Scientist: The target is a DUF4145 domain-containing protein from Streptomyces, possibly just one domain of it. Its site is mostly helical, with some flanking loops.

Target sequence: MVEARACFDAKLYTAAAVMVRRTLEGMCIEQGTQKKVLFQALQELRDIGKIEGRLFEWAQALRVLGNQGAHFSEESVRREDAADALSLAEALLNYIYVFTAKYEEFQKRRQASAN

Starting minibinder, 63 residues: SEIERLEQVVEVNTAGFKDFLGFALKEYKKGELKKAELALRIAIKFFRTAARTVRELKAEIAQ

The two are predicted to dock like this:
């Protein structure tokens, strides 16, 4: 996300949106998804309970925006859309990395104690 | 598998390298040298990550 913010601050709004998409791809890999296509990887995260329906819709909207930015229609990503994408991506990543990771560690300790 | 995870990391970072090299060249053609430099720095980071991951993949396969 640091790189996406740097792009936004430099008024590279299309690049910021593409960076958000690449960050989502990296997140999916780190969360252990098996699917290589980002759309399917996000579905996998929803299906295994790592994100809920509203967060899944956020992630799909960010994926679509980043896809548009990866084509030669870079002027189609406006400042307002890039700003919203940054805010939503930060909120989504905080939910996944802060909340879910701490819960999973808590559950691992409980399971280890039960043997 | 760890091999499959490392392959995915290579693929994502290679795609990121390609995207940001493209942004750097585009801004360079516009004469926007500060923006071109930023995009190029990001592309280099993707490239370095991909290269490091290929070395990790080679080590993993050799086990």
């Amino acid at each position: 996300m640091v790189e996406a913010r740097a792009c936004f601050d430099a008024k590279l709004y299309t690049a910021a949106a593409v960076m958000v998409r690449r960050t989502l791809e990296g997140m999916c890999i780190e969360q252990g998804t098996q699917k290589k296509v980002l759309f399917q990887a996000l579905q996998e995260l929803r299906d295994i309970g790592k994100i809920e329906g509203r967060l899944f819709e956020w992630a799909q909207a960010l994926r679509v925006l980043g896809n548009q930015g990866a084509h030669f229609s870079e002027e189609s990503v406006r400042r307002e859309d890039a700003a919203d994408a940054l805010s939503l991506a930060e909120a989504l990543l905080n939910y996944i990395y802060v909340f879910t990771a701490k819960y999973e560690e808590f559950q691992k300790r409980r399971q280890a104690s039960a043997n | 598998s760890e091999i499959e995870r490392l392959e995915q990391v290579v693929e994502v970072n290679t795609a990121g390298f390609k995207d940001f090299l493209g942004f750097a060249l585009k801004e360079y053609k516009k004469g926007e040298l500060k923006k071109a430099e930023l995009a190029l720095r990001i592309a280099i980071k993707f490239f370095r990550t991909a290269a490091r991951t290929v070395r990790e993949l080679k080590a993993e396969i050799a086990q």

Colleague: All structures and binding effects here are computed, not measured. Binder F20, F23 and F46 cover a largely nonpolar target patch around A15, V18 and M19. Binder D19 and K45 form salt bridges with target R22 and E3, respectively.

Scientist: What's the likely effect of Q8->R/A39->V/I42->F in the binder?

Colleague: Likely a gain in binding, making this mutant the current lead. R8 keeps glutamine's contact with target I29, reaches K36, and hydrogen-bonds to target T33 and the backbone of T33 and K35. F42 extends from target E3 to A6, C7 and M19, while V39 only grazes the surface. No single mutation can take the credit.

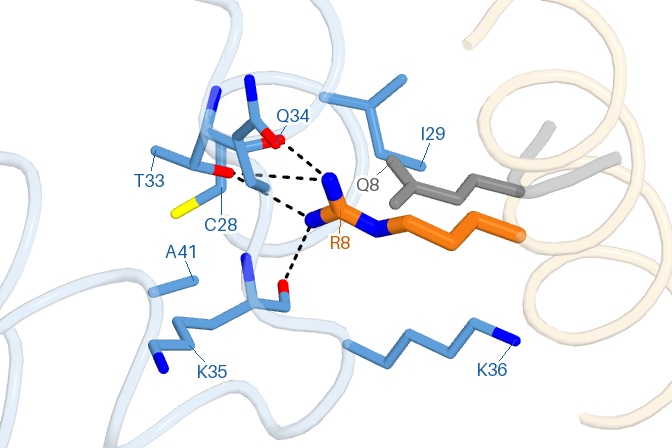
Q8->R, with the old side chain gray, the new one orange, and target residues including I29, T33 and K36 blue. Dashes in these pictures mark polar contacts in a single prediction; some don't hold up in repeat predictions, and the text doesn't count them.

Scientist: Where does G16->N/F20->Y/E27->R stand against the current lead?

Colleague: Far behind, with no reliable complex predicted. F20 lies against target C7, A15, V18 and M19, where a hydroxyl may be unwelcome, but the other mutations could also be responsible.

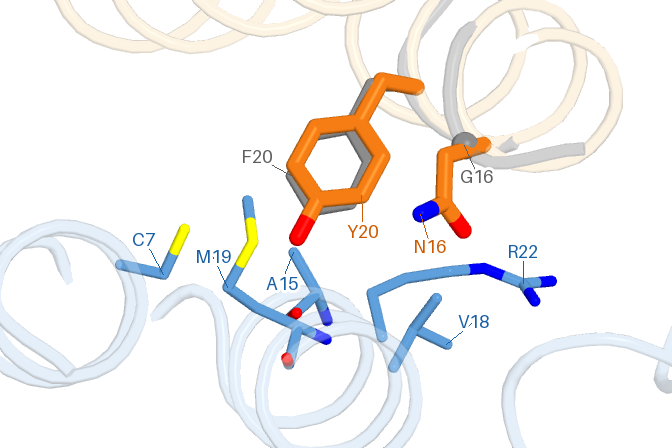
F20->Y and G16->N, overlaid on the earlier pose, near target A15, M19 and R22.

Scientist: Would R8->E/E27->D bind better or worse?

Colleague: Far worse, by prediction, and its placement is uncertain. Glutamate cannot donate arginine's hydrogen bonds to the target loop, and aspartate may fall short of target L12.

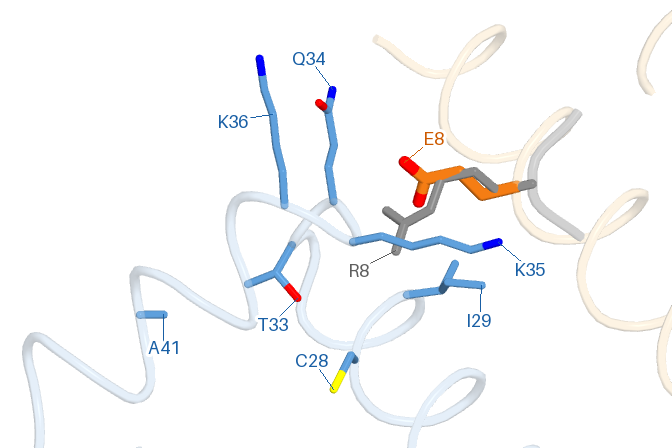
R8->E beside target I29, T33 and K36.

Scientist: What's the likely effect of D19->Q?

Colleague: Likely a large loss, without a dependable docking position. D19 touches target V18 and pairs with R22. Glutamine is neutral, so the negative charge probably matters.

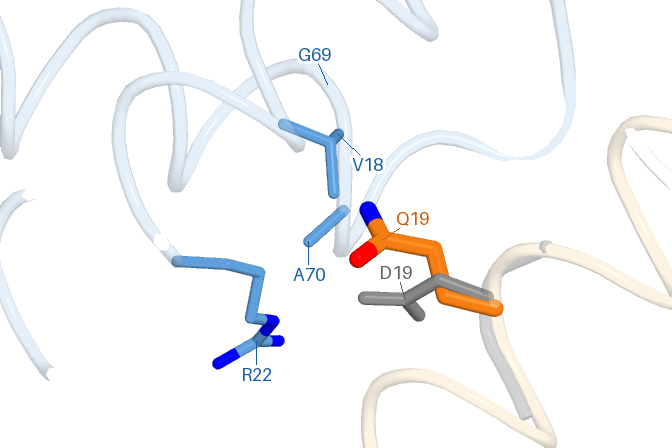
D19->Q, overlaid on the earlier pose, near target V18 and R22.

Scientist: Where does E27->Q/V39->I stand?

Colleague: Behind the current lead in predicted binding. Both new residues touch target L12, but binder L38 loses target A6. The bulkier isoleucine may shift the second helix, though the mutations aren't separated.

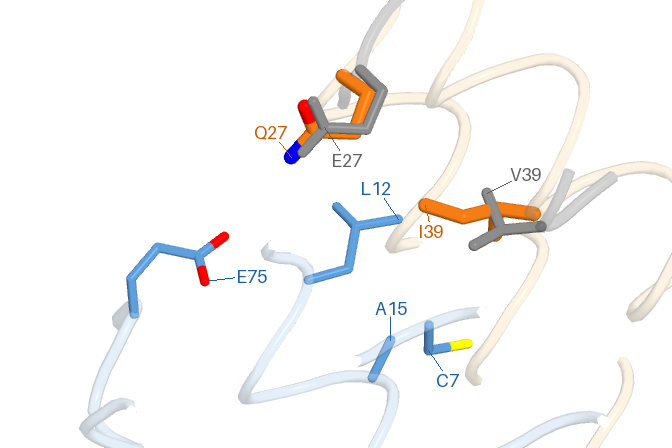
E27->Q and V39->I near target C7, L12 and A15.

Scientist: Would F47->Y do better or worse?

Colleague: Neither; predicted binding is about the same, and F47 stays. Neither ring makes lasting contact with the target.

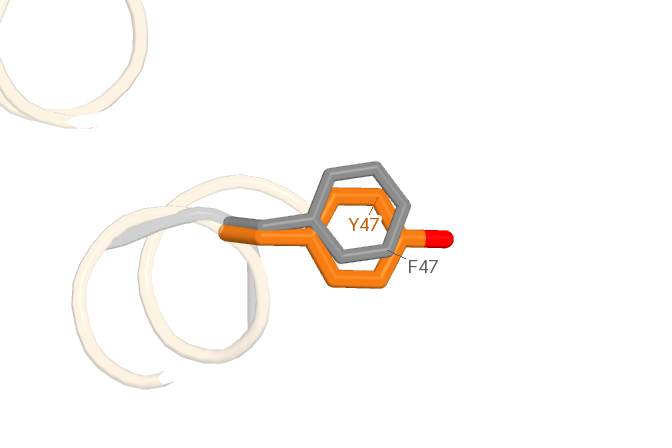
F47->Y, with no target residue close enough to draw.

Scientist: What should R8->W/D19->S/E27->D do?

Colleague: Likely weaken binding greatly, with no clear bound arrangement. It removes both the arginine that holds the target loop and the charge facing target R22, and shortens the side chain beside target L12.

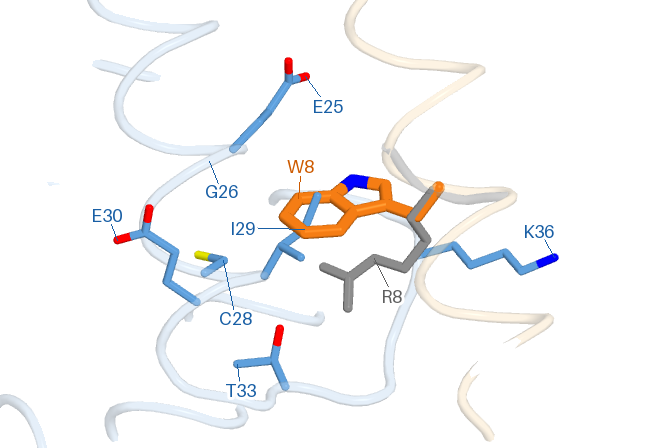
R8->W, overlaid on the earlier pose, near target I29, T33 and K36.

Scientist: Where does V12->N/D19->E stand?

Colleague: Ahead in predicted binding, so it becomes the current lead. N12 keeps valine's contact with target E25 and adds hydrogen bonds to the side chain and backbone of target R22. E19 preserves the salt bridge. Fuller polar pairing around R22 may explain the gain.

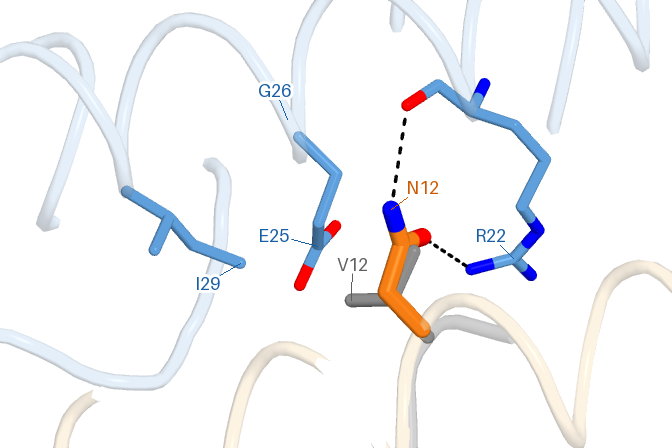
V12->N beside target R22, E25 and I29.

Scientist: Would binder K35->L be better or worse?

Colleague: Far worse, the prediction says, with no trustworthy complex. Lysine rests against target L12, which leucine might seem to suit, so the contacts don't explain this.

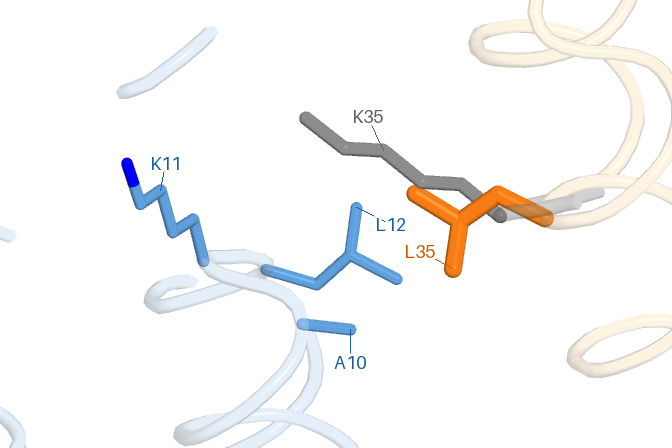
K35->L, overlaid on the earlier pose, near target A10, K11 and L12.

Scientist: What's the likely effect of R8->S?

Colleague: Likely a loss. Serine still touches target I29, but the loop hydrogen bonds disappear, as does binder V9's contact with I29. Arginine's reach and hydrogen-bond donors appear useful here.

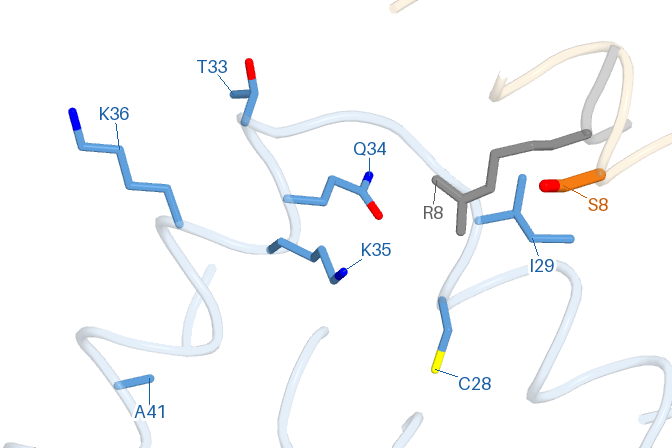
R8->S beside target I29, T33 and K36.

Scientist: Where does R5->K stand?

Colleague: Level with the current lead in the predictions, so R5 stays. Lysine settles against target I29, which arginine only brushes, and the charge is unchanged.

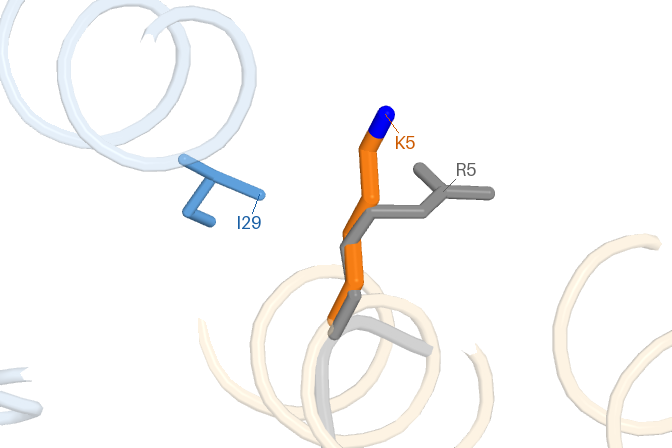
R5->K beside target I29.

Scientist: Would R8->Q/F46->N bind better or worse?

Colleague: Far worse, as modelled. Q8 retains only target I29, and N46 gives up the ring's contacts with target M19 and R22. Binder V9, N12 and F20 also lose contacts, suggesting a wider loosening.

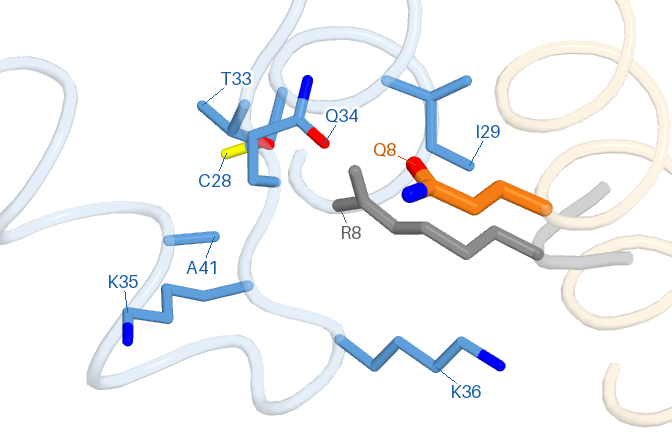
R8->Q beside target I29, T33 and K36.

Scientist: What should E19->L/F23->V do?

Colleague: Likely cost a great deal of binding, leaving the placement unresolved. Leucine cannot form a salt bridge with target R22, and valine probably covers less of target T14, A15 and V18 than the ring does.

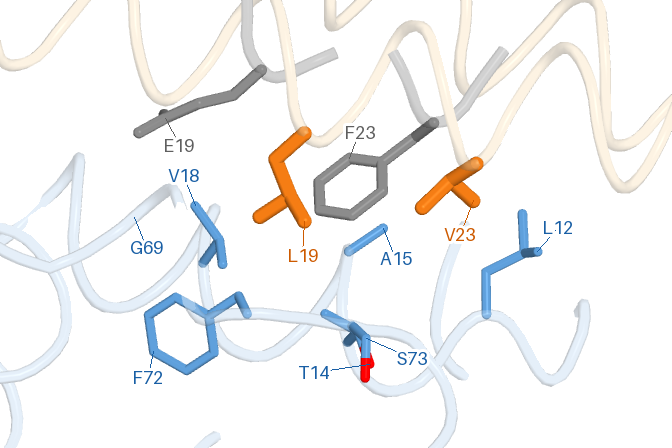
E19->L and F23->V near target T14, A15 and V18.

Scientist: Where does N12->L/F23->L/K45->A stand?

Colleague: Far behind, with no convincing complex predicted. It removes the asparagine bonded to target R22, the ring over target A15 and the lysine paired with target E3. Their shares of the loss are unknown.

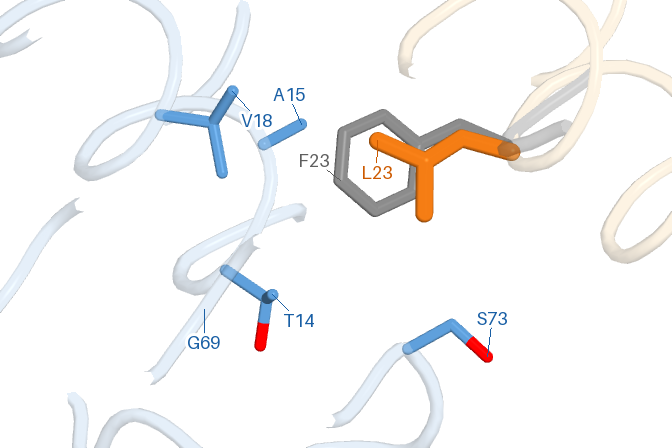
F23->L, overlaid on the earlier pose, near target T14, A15 and V18.

Scientist: Would E19->L/F23->Y/L38->W be better or worse?

Colleague: Far worse in prediction, again without a settled position. The charge facing target R22 is gone, and the larger side chains may crowd target A15 and A6.

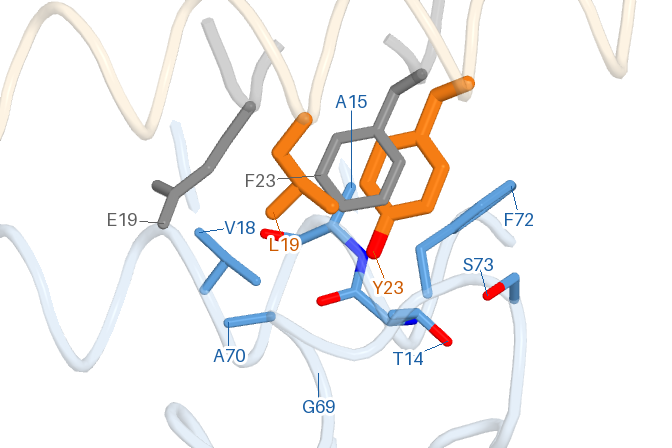
F23->Y and E19->L near target T14, A15 and V18.

Scientist: What's the likely effect of L25->R?

Colleague: Likely a gain, and it becomes the current lead. Neither residue holds a contact with the target, although binder R5 now rests against target I29. The effect may be indirect; the contacts don't really explain it.

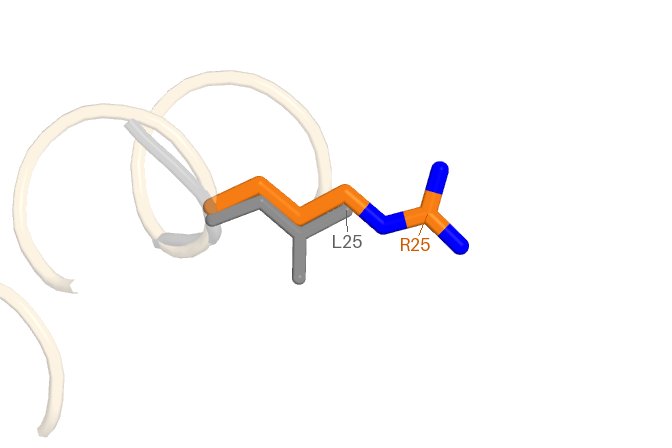
L25->R, with no target residue close enough to draw.

Scientist: Where does R8->A/L38->A stand?

Colleague: Far behind in predicted binding, and its docking is uncertain. Alanine offers neither R8's hydrogen bonds to the target loop nor L38's bulk against target A6.

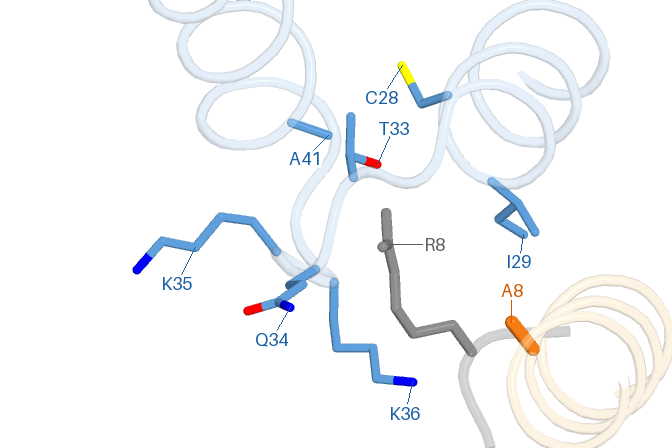
R8->A beside target I29, T33 and K36.

Scientist: Would R8->M/N12->F bind better or worse?

Colleague: Far worse, according to the prediction. M8 lies along target I29 and T33 through K36, F12 touches target E25, I29 and K36, and binder E7 gains a salt bridge with K36. Yet both mutated positions lose their hydrogen bonds, which the added contact apparently cannot replace.

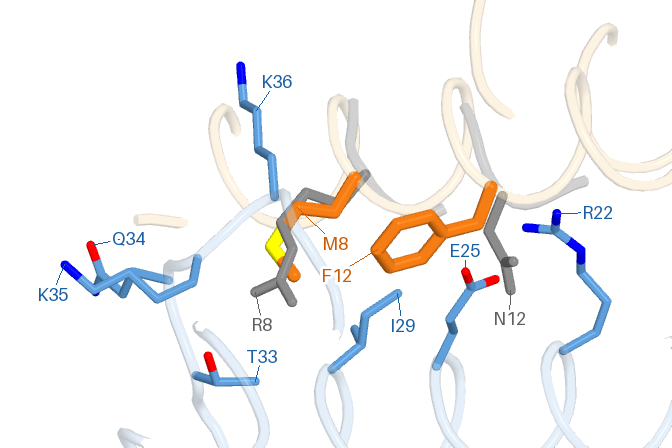
R8->M and N12->F near target R22, E25, I29 and K36.

Scientist: Which design comes out best overall?

Colleague: The one carrying Q8->R/V12->N/D19->E/L25->R/A39->V/I42->F. It is predicted to bind far better than the start, with a confidently modelled interface.

Final sequence: SEIERLERVVENNTAGFKEFLGFARKEYKKGELKKAELVLRFAIKFFRTAARTVRELKAEIAQ

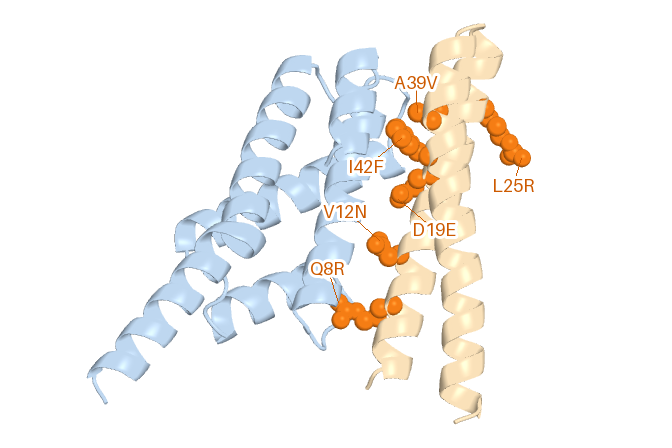
The whole final complex, with the target pale blue, the binder pale orange, and side chains that differ from the start as orange spheres.

Scientist: So what does this target want from a binder?

Colleague: The predictions favor a nonpolar center with well-matched polar edges. Binder phenylalanines at 20, 23, 42 and 46, with L38, cover the target surface around A6, C7, A15, V18 and M19. Those positions only change in combined mutants, so their individual worth is uncertain.

At the edges, they favor binder R8 hydrogen-bonding to the target's T33 to K36 loop, and an acid at 19 plus N12 engaging target R22. The favored design also keeps binder E27 and K35 beside target L12, pairs K45 with target E3, and has R25 away from the interface.

They argue against neutralizing binder position 19, replacing R8, putting leucine at 35, or trading hydrogen bonds for nonpolar bulk.